Designing a minibinder against a YfgM family protein

A surface made largely of leucine, valine and alanine offers a binder plenty of grease but few directional bonds, so a partner has to match its shape while accommodating the charged and polar groups scattered across it. That was the problem posed by this mostly helical site on a YfgM family protein from Erwinia amylovora. All structures and effects on binding described here came from prediction, and none from experiment.

Target sequence: QDSGSREVSAAYQQVTTALDASKPASIAAAAKIASENSNTYGALASLDVAKRYIDNNQLDKAAEQLQSGLKNTQDANLQAVLNLSLARIHLQQKLPDAVLKTM

Starting binder, 78 residues: MSEEEKKFLEELAEALKGLEGLSPGPKPSPKAIEEAEKALEKLEKIAEKYKDKLPDATKKLAKAVKGAKNVLKKLAKQ

Predicted structure:
Amino acid sequence: QDSGSREVSAAYQQVTTALDASKPASIAAAAKIASENSNTYGALASLDVAKRYIDNNQLDKAAEQLQSGLKNTQDANLQAVLNLSLARIHLQQKLPDAVLKTM
Amino acid sequence: MSEEEKKFLEELAEALKGLEGLSPGPKPSPKAIEEAEKALEKLEKIAEKYKDKLPDATKKLAKAVKGAKNVLKKLAKQ
Repeated sequence: QDSGSREVSAAYQQVTTALDASKPASIAAAAKIASENSNTYGALASLDVAKRYIDNNQLDKAAEQLQSGLKNTQDANLQAVLNLSLARIHLQQKLPDAVLKTM
Repeated sequence: MSEEEKKFLEELAEALKGLEGLSPGPKPSPKAIEEAEKALEKLEKIAEKYKDKLPDATKKLAKAVKGAKNVLKKLAKQ
């Protein structure tokens, strides 16, 4: 019962606006908005937040964001994208066992 | 870690680089979608290549590739 793509696009724009500030509180606000969206744009927003954490050398926070997204969506297709991105981050963390278990 | 697991992870890491472009916005560019599609094809081949030696990991990878392909199809629609 997805009712509107305009509302989803507005939430995504809020994420990108918050990420432009590049401050910890703004990134955390973006993370919450992304986690509250259970659709394709929410998954993409979680990837954007994770990338900002990666750029800040916060790989643990990036992984946490993707894991939160996995818990907040029941869409198997969105989970697939999040799992592949999480695998990429675990490889950057040099955690090969986590990659093999998560995949 | 086994030699097969190391090779699998090396190939996986290289193929996953193609998915970096999926985060640039609500309507990813056609180029970003094309690169992601190529990455998913590489991942699919990796899953088949290591299917017998790493059956659990490659089964999960194949499922993730299938789901990600479905997301890309939705993102490619106008």

In the starting model, the binder's first helix laid Leu9, Leu12, Leu16 and Leu19 along a target patch that included Leu84, Ala87, Leu91, Val99 and Leu100. The following loop passed target Tyr12 and Tyr41, and the third helix ran from target Met103 to Asn77. Each candidate was built on the best design so far and compared with it.

The first candidate changed binder Ser23 to Asp and Val71 to Ser, and it underperformed in silico. Position 23, at the end of the first helix, moved from target Leu47 to Lys51. Val71, in the third helix, had rested against target Asn77, Leu78 and Val81; serine hydrogen-bonded to the backbone of Asn77 and Leu78 but gave up the nonpolar contacts with Leu78 and Val81. Polar bonds may have been poor compensation for that packing, though either substitution could have been responsible. Neither was kept.

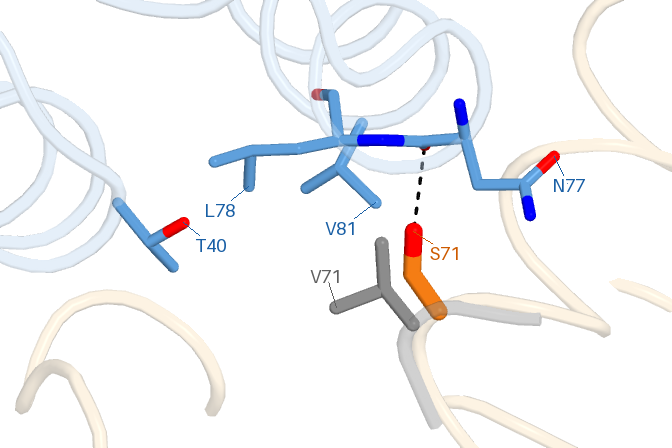
Binder Val71 to Ser beside target Asn77, Leu78 and Val81, with the old side chain gray, the new one orange and target residues blue. These views use one predicted model apiece and draw its polar contacts as dashes; the discussion ignores those that don't recur across predictions.

Changing binder Gly25 to Phe and Ala64 to Leu increased predicted affinity. The loop glycine had offered only a backbone hydrogen bond to target Tyr12. Phenylalanine lay against target Tyr12, Tyr41, Leu44, Ala45 and Asp48, and its backbone bonded to Asp48. In the third helix, Leu64 retained alanine's contacts with target Ala80 and Leu84 and also reached Asn83. Both plausibly buried more nonpolar surface, but their contributions could not be separated. Both were carried forward.

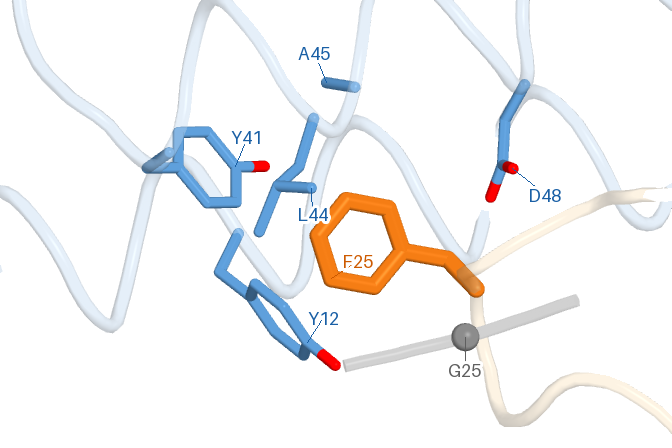
Binder Gly25 to Phe among target Tyr12, Tyr41, Leu44, Ala45 and Asp48.

With binder Leu16 changed to Ile, predicted affinity stayed about level. This first-helix residue still touched target Leu84 and Arg88 but no longer Ala87, suggesting that the site tolerated either branching pattern. Leucine stayed.

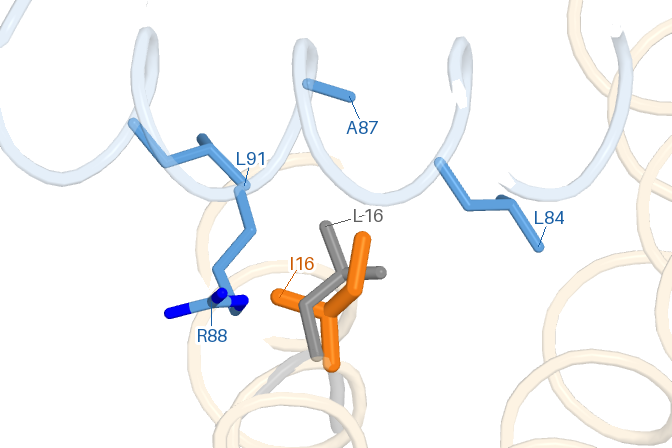
Binder Leu16 to Ile near target Leu84, Ala87, Arg88 and Leu91.

Binder Asn70 to Ser performed much like the best design so far in silico. Asparagine, in the third helix, had leaned on target Asn77, and serine did so too while adding a hydrogen bond. An exposed bond competes with water, which may explain why it brought no advantage. The substitution was set aside.

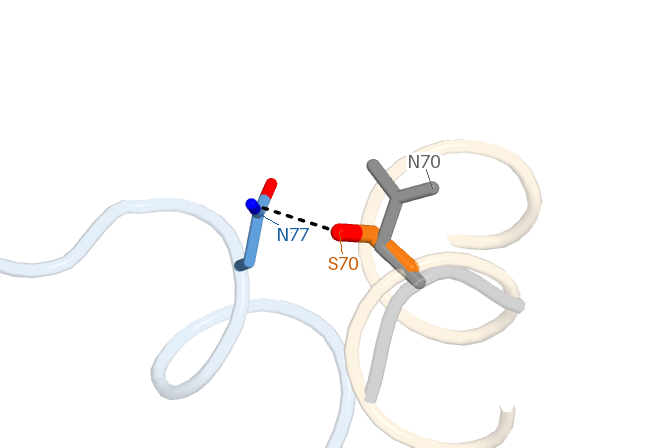
Binder Asn70 to Ser next to target Asn77.

Replacing binder Val71 with Ile left predicted affinity essentially unchanged. The extra carbon found no new partner, as isoleucine met the same target Asn77, Leu78 and Val81. Valine was retained.

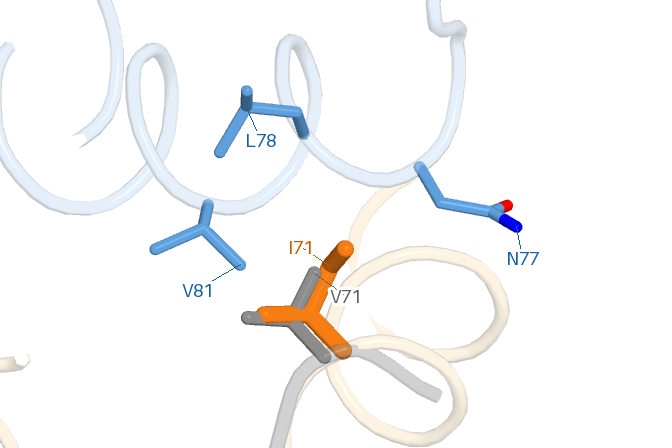
Binder Val71 to Ile beside target Asn77, Leu78 and Val81.

A candidate combining binder Leu61 to Phe and Ala68 to Glu, both in the third helix, underperformed in silico. Phe61 left target Met103 for Leu84, Ala87 and Val99, while binder Leu12 and Leu16 lost some of their own packing, as though the ring had crowded them. Glu68 extended alanine's contact with target Val81 to Leu84, placing a charged side chain against nonpolar ones. Either could have been costly, and both were discarded.

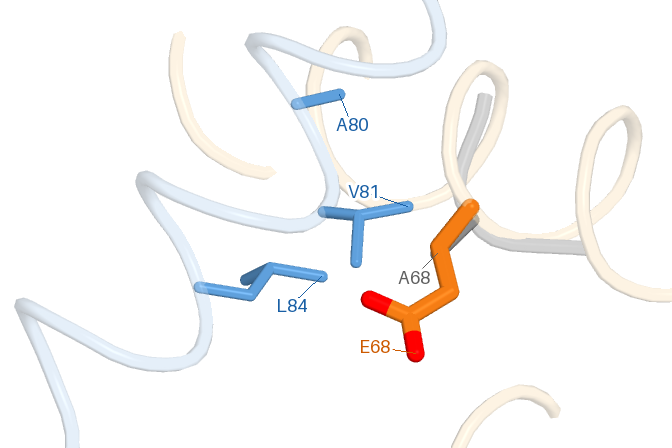
Binder Ala68 to Glu near target Ala80, Val81 and Leu84.

Predicted affinity hardly moved when binder Gly67 became Ser. This third-helix glycine had only grazed target Asn77 and Ala80. Serine settled against Asn77, but neighbouring binder Ala68 lost contact with target Val81, perhaps making it an even trade. Glycine remained.

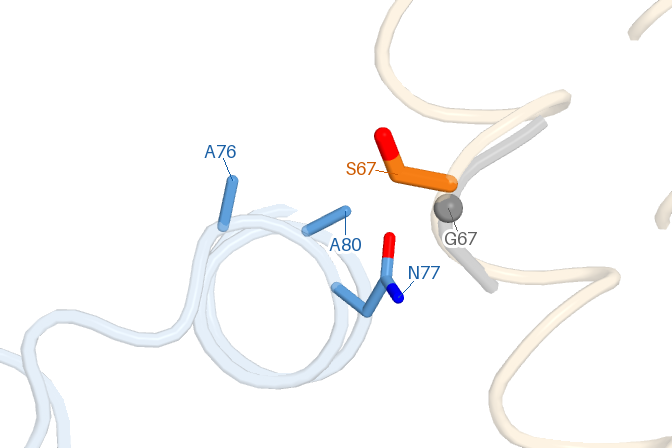
Binder Gly67 to Ser near target Ala76, Asn77 and Ala80.

Binder Leu64 to Tyr together with Asn70 to Leu roughly matched the best design so far in silico. Tyrosine preserved the contacts with target Ala80, Asn83 and Leu84, reached Met103 and hydrogen-bonded to the backbone of Thr102. Leu70 touched target Asn77, as asparagine had. An aromatic ring evidently fitted at position 64, but the added contacts gave this pair no net benefit, and it was not adopted.

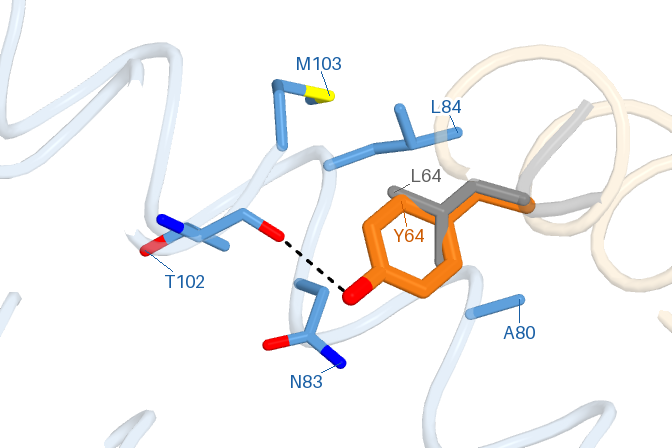
Binder Leu64 to Tyr among target Ala80, Asn83, Leu84, Thr102 and Met103.

The pairing of binder Pro24 to Glu with Leu64 to Ile decreased predicted affinity. The loop proline had sat against target Leu44 and Leu47, whereas glutamate found no lasting partner. Ile64 kept target Ala80 and Leu84 and touched Met103, but lost Asn83. The hydrogen bond from binder Ser23 to target Asp48 also disappeared. A negative charge near Asp48 or a poorer fit of isoleucine, which branches close to the backbone, might account for the result. Both were dropped.

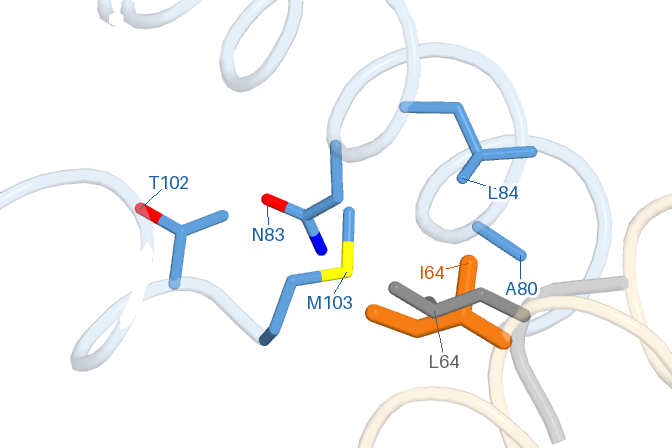
Binder Leu64 to Ile among target Ala80, Asn83, Leu84, Thr102 and Met103.

Binder Leu16 to Ile, now accompanied by Pro26 to Phe, made no appreciable difference to predicted affinity. Ile16 again lost target Ala87. In the loop, proline had merely brushed target Tyr12, while phenylalanine reached Thr16, Leu19 and Asp48. Binder Leu43, Ala68 and Val71 each lost some packing, possibly offsetting the new ring's contacts. Neither substitution was kept.

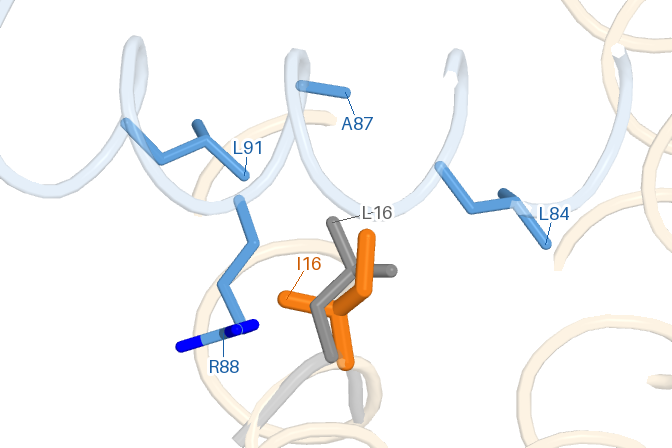
Binder Leu16 to Ile alongside target Leu84, Ala87, Arg88 and Leu91.

Changing binder Val71 to Trp produced about the same performance in silico. Despite its size, the indole touched the same target Asn77, Leu78 and Val81, while binder Phe25 slipped away from target Tyr41 and Ala45. Position 71 seemed to tolerate hydrophobic bulk without rewarding it, and valine stayed.

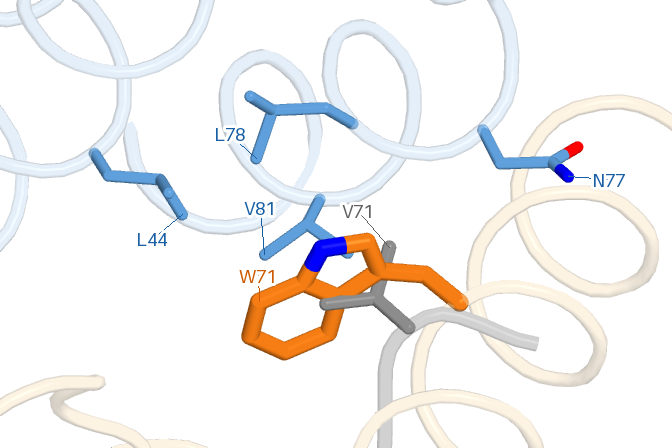
Binder Val71 to Trp near target Leu44, Asn77, Leu78 and Val81.

When binder Ala68 became Ile, predicted affinity decreased sharply. Alanine had touched target Val81, and isoleucine added Ala80 and Leu84. Farther away, however, binder Ser23 and Phe25 both lost their hydrogen bonds to target Asp48, and Phe25 left Ala45. The likely reading was that a larger side chain wedged the helices apart and disturbed the wider fit, which would also agree with the Glu68 candidate. Alanine was retained.

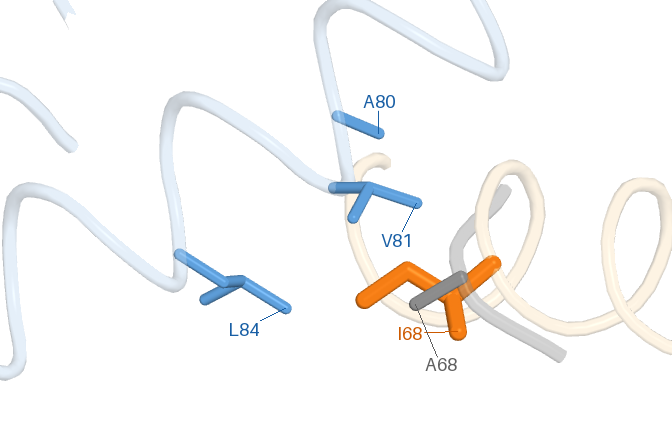
Binder Ala68 to Ile beside target Ala80, Val81 and Leu84.

The candidate carrying binder Ala57 to Asn outperformed the best design so far in silico. Alanine, early in the third helix, had made no persistent target contact. Asparagine rested against target Met103 and hydrogen-bonded to its backbone, while binder Leu12 lost its contact with target Leu91. The amide probably helped by securing this edge of the interface, although Met103 ends the modelled sequence and could sit differently in a longer protein. Asn57 was carried forward.

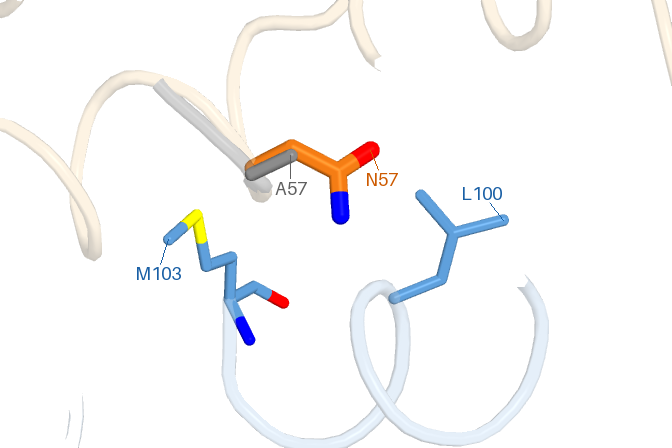
Binder Ala57 to Asn near target Leu100 and Met103.

Binder Lys17 to Thr plus Ser23 to Ala, both in the first helix, held predicted affinity about steady. Lysine and threonine alike only skimmed target Arg88. Alanine gave up serine's hydrogen bond to target Asp48 and made just glancing contact with Asp48 and Lys51, so that bond appeared dispensable. The pair was not adopted.

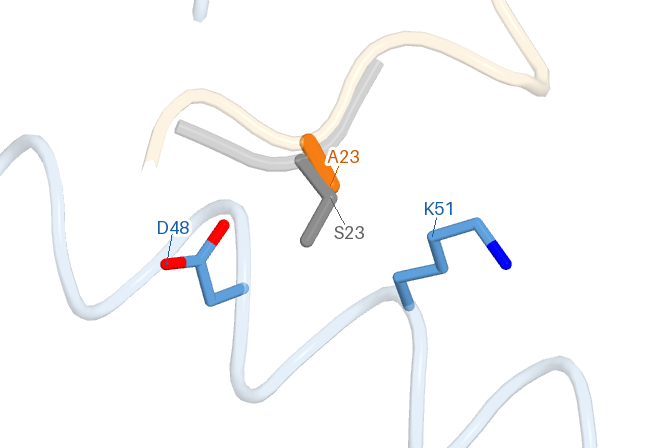
Binder Ser23 to Ala near target Asp48 and Lys51.

With binder Leu61 changed to Tyr and Leu64 to Ile, the design underperformed by a wide margin in silico. Tyr61 still touched target Met103, but Ile64 lacked leucine's contacts with Asn83 and Met103. Binder Asn57 also lost its hold on Met103, and Asn70 parted from target Asn77. The third helix appeared to have loosened at both ends, though neither substitution could be blamed alone. Both leucines stayed.

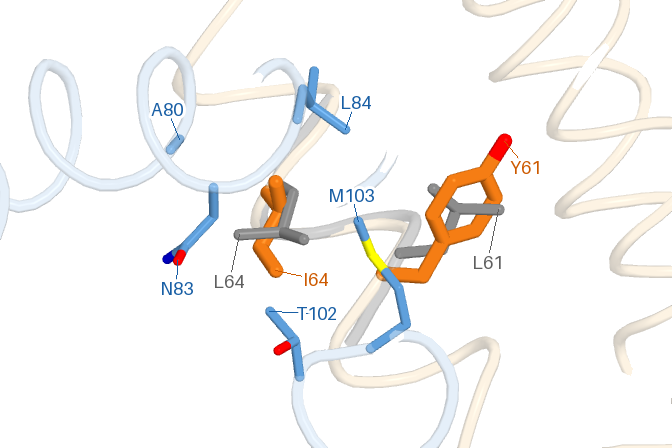
Binder Leu61 to Tyr and Leu64 to Ile near target Ala80, Asn83, Leu84, Thr102 and Met103.

Predicted affinity increased when binder Pro24 became Gln. Glutamine surrendered proline's contacts with target Leu44 and Leu47 and made no stable ones itself, so its own contacts did not explain the gain. Its neighbours rearranged: binder Ser23 came against target Leu47 and Lys51, and Phe25 reached Ile33 while leaving Tyr12, with both losing their hydrogen bonds to Asp48. Removing proline's rigid ring may have let the loop reseat. Glutamate would also have freed the backbone, but it had carried a charge and come paired with Ile64. Gln24 was kept.

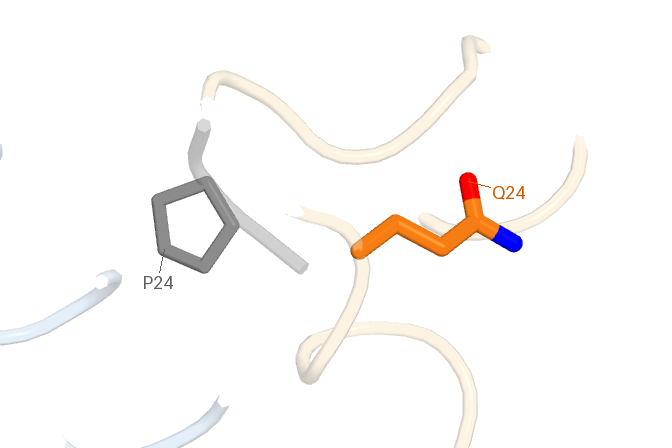
Binder Pro24 to Gln, with the old binder laid onto the new pose and no target residue close enough to be drawn.

The best design overall carried Pro24 to Gln, Gly25 to Phe, Ala57 to Asn and Ala64 to Leu. It far outperformed the starting binder in silico, and its interface was predicted with confidence.

Final sequence: MSEEEKKFLEELAEALKGLEGLSQFPKPSPKAIEEAEKALEKLEKIAEKYKDKLPDNTKKLAKLVKGAKNVLKKLAKQ

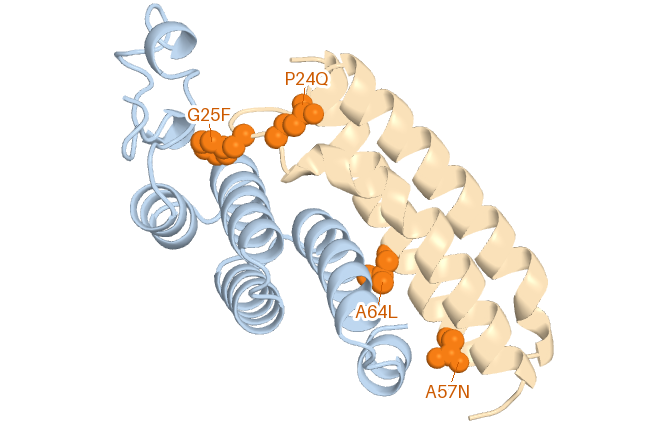
The whole final complex, with the target pale blue, the binder pale orange and side chains that differ from the start shown as orange spheres.

Taken together, the predictions favored an aliphatic face on the first helix, with binder Leu9, Leu12, Leu16 and Leu19 covering the target from Leu84 to Met103. They favored Phe25 against target Ile33, Tyr41, Leu44 and Ala45 together with Leu64 against target Ala80, Asn83 and Leu84, two substitutions tested only as a pair. Neutral glutamine suited binder position 24, and an amide at 57 could bond to the target backbone at Leu100 and Met103. Binder position 61 did best as leucine against target Met103, and 68 as a small alanine. At 71, valine was enough to cover target Leu78 and Val81, while position 70 accepted varied side chains.

The clearest thing to avoid, by these predictions, was added bulk at binder position 68. Aromatic rings at 61, isoleucine at 64, acidic residues at 23 or 24 and serine at 71 were also suspect, though each appeared only in paired substitutions. Extra contacts alone did not reliably raise predicted affinity, and a new side chain had to be judged by how the rest of the binder sat around it.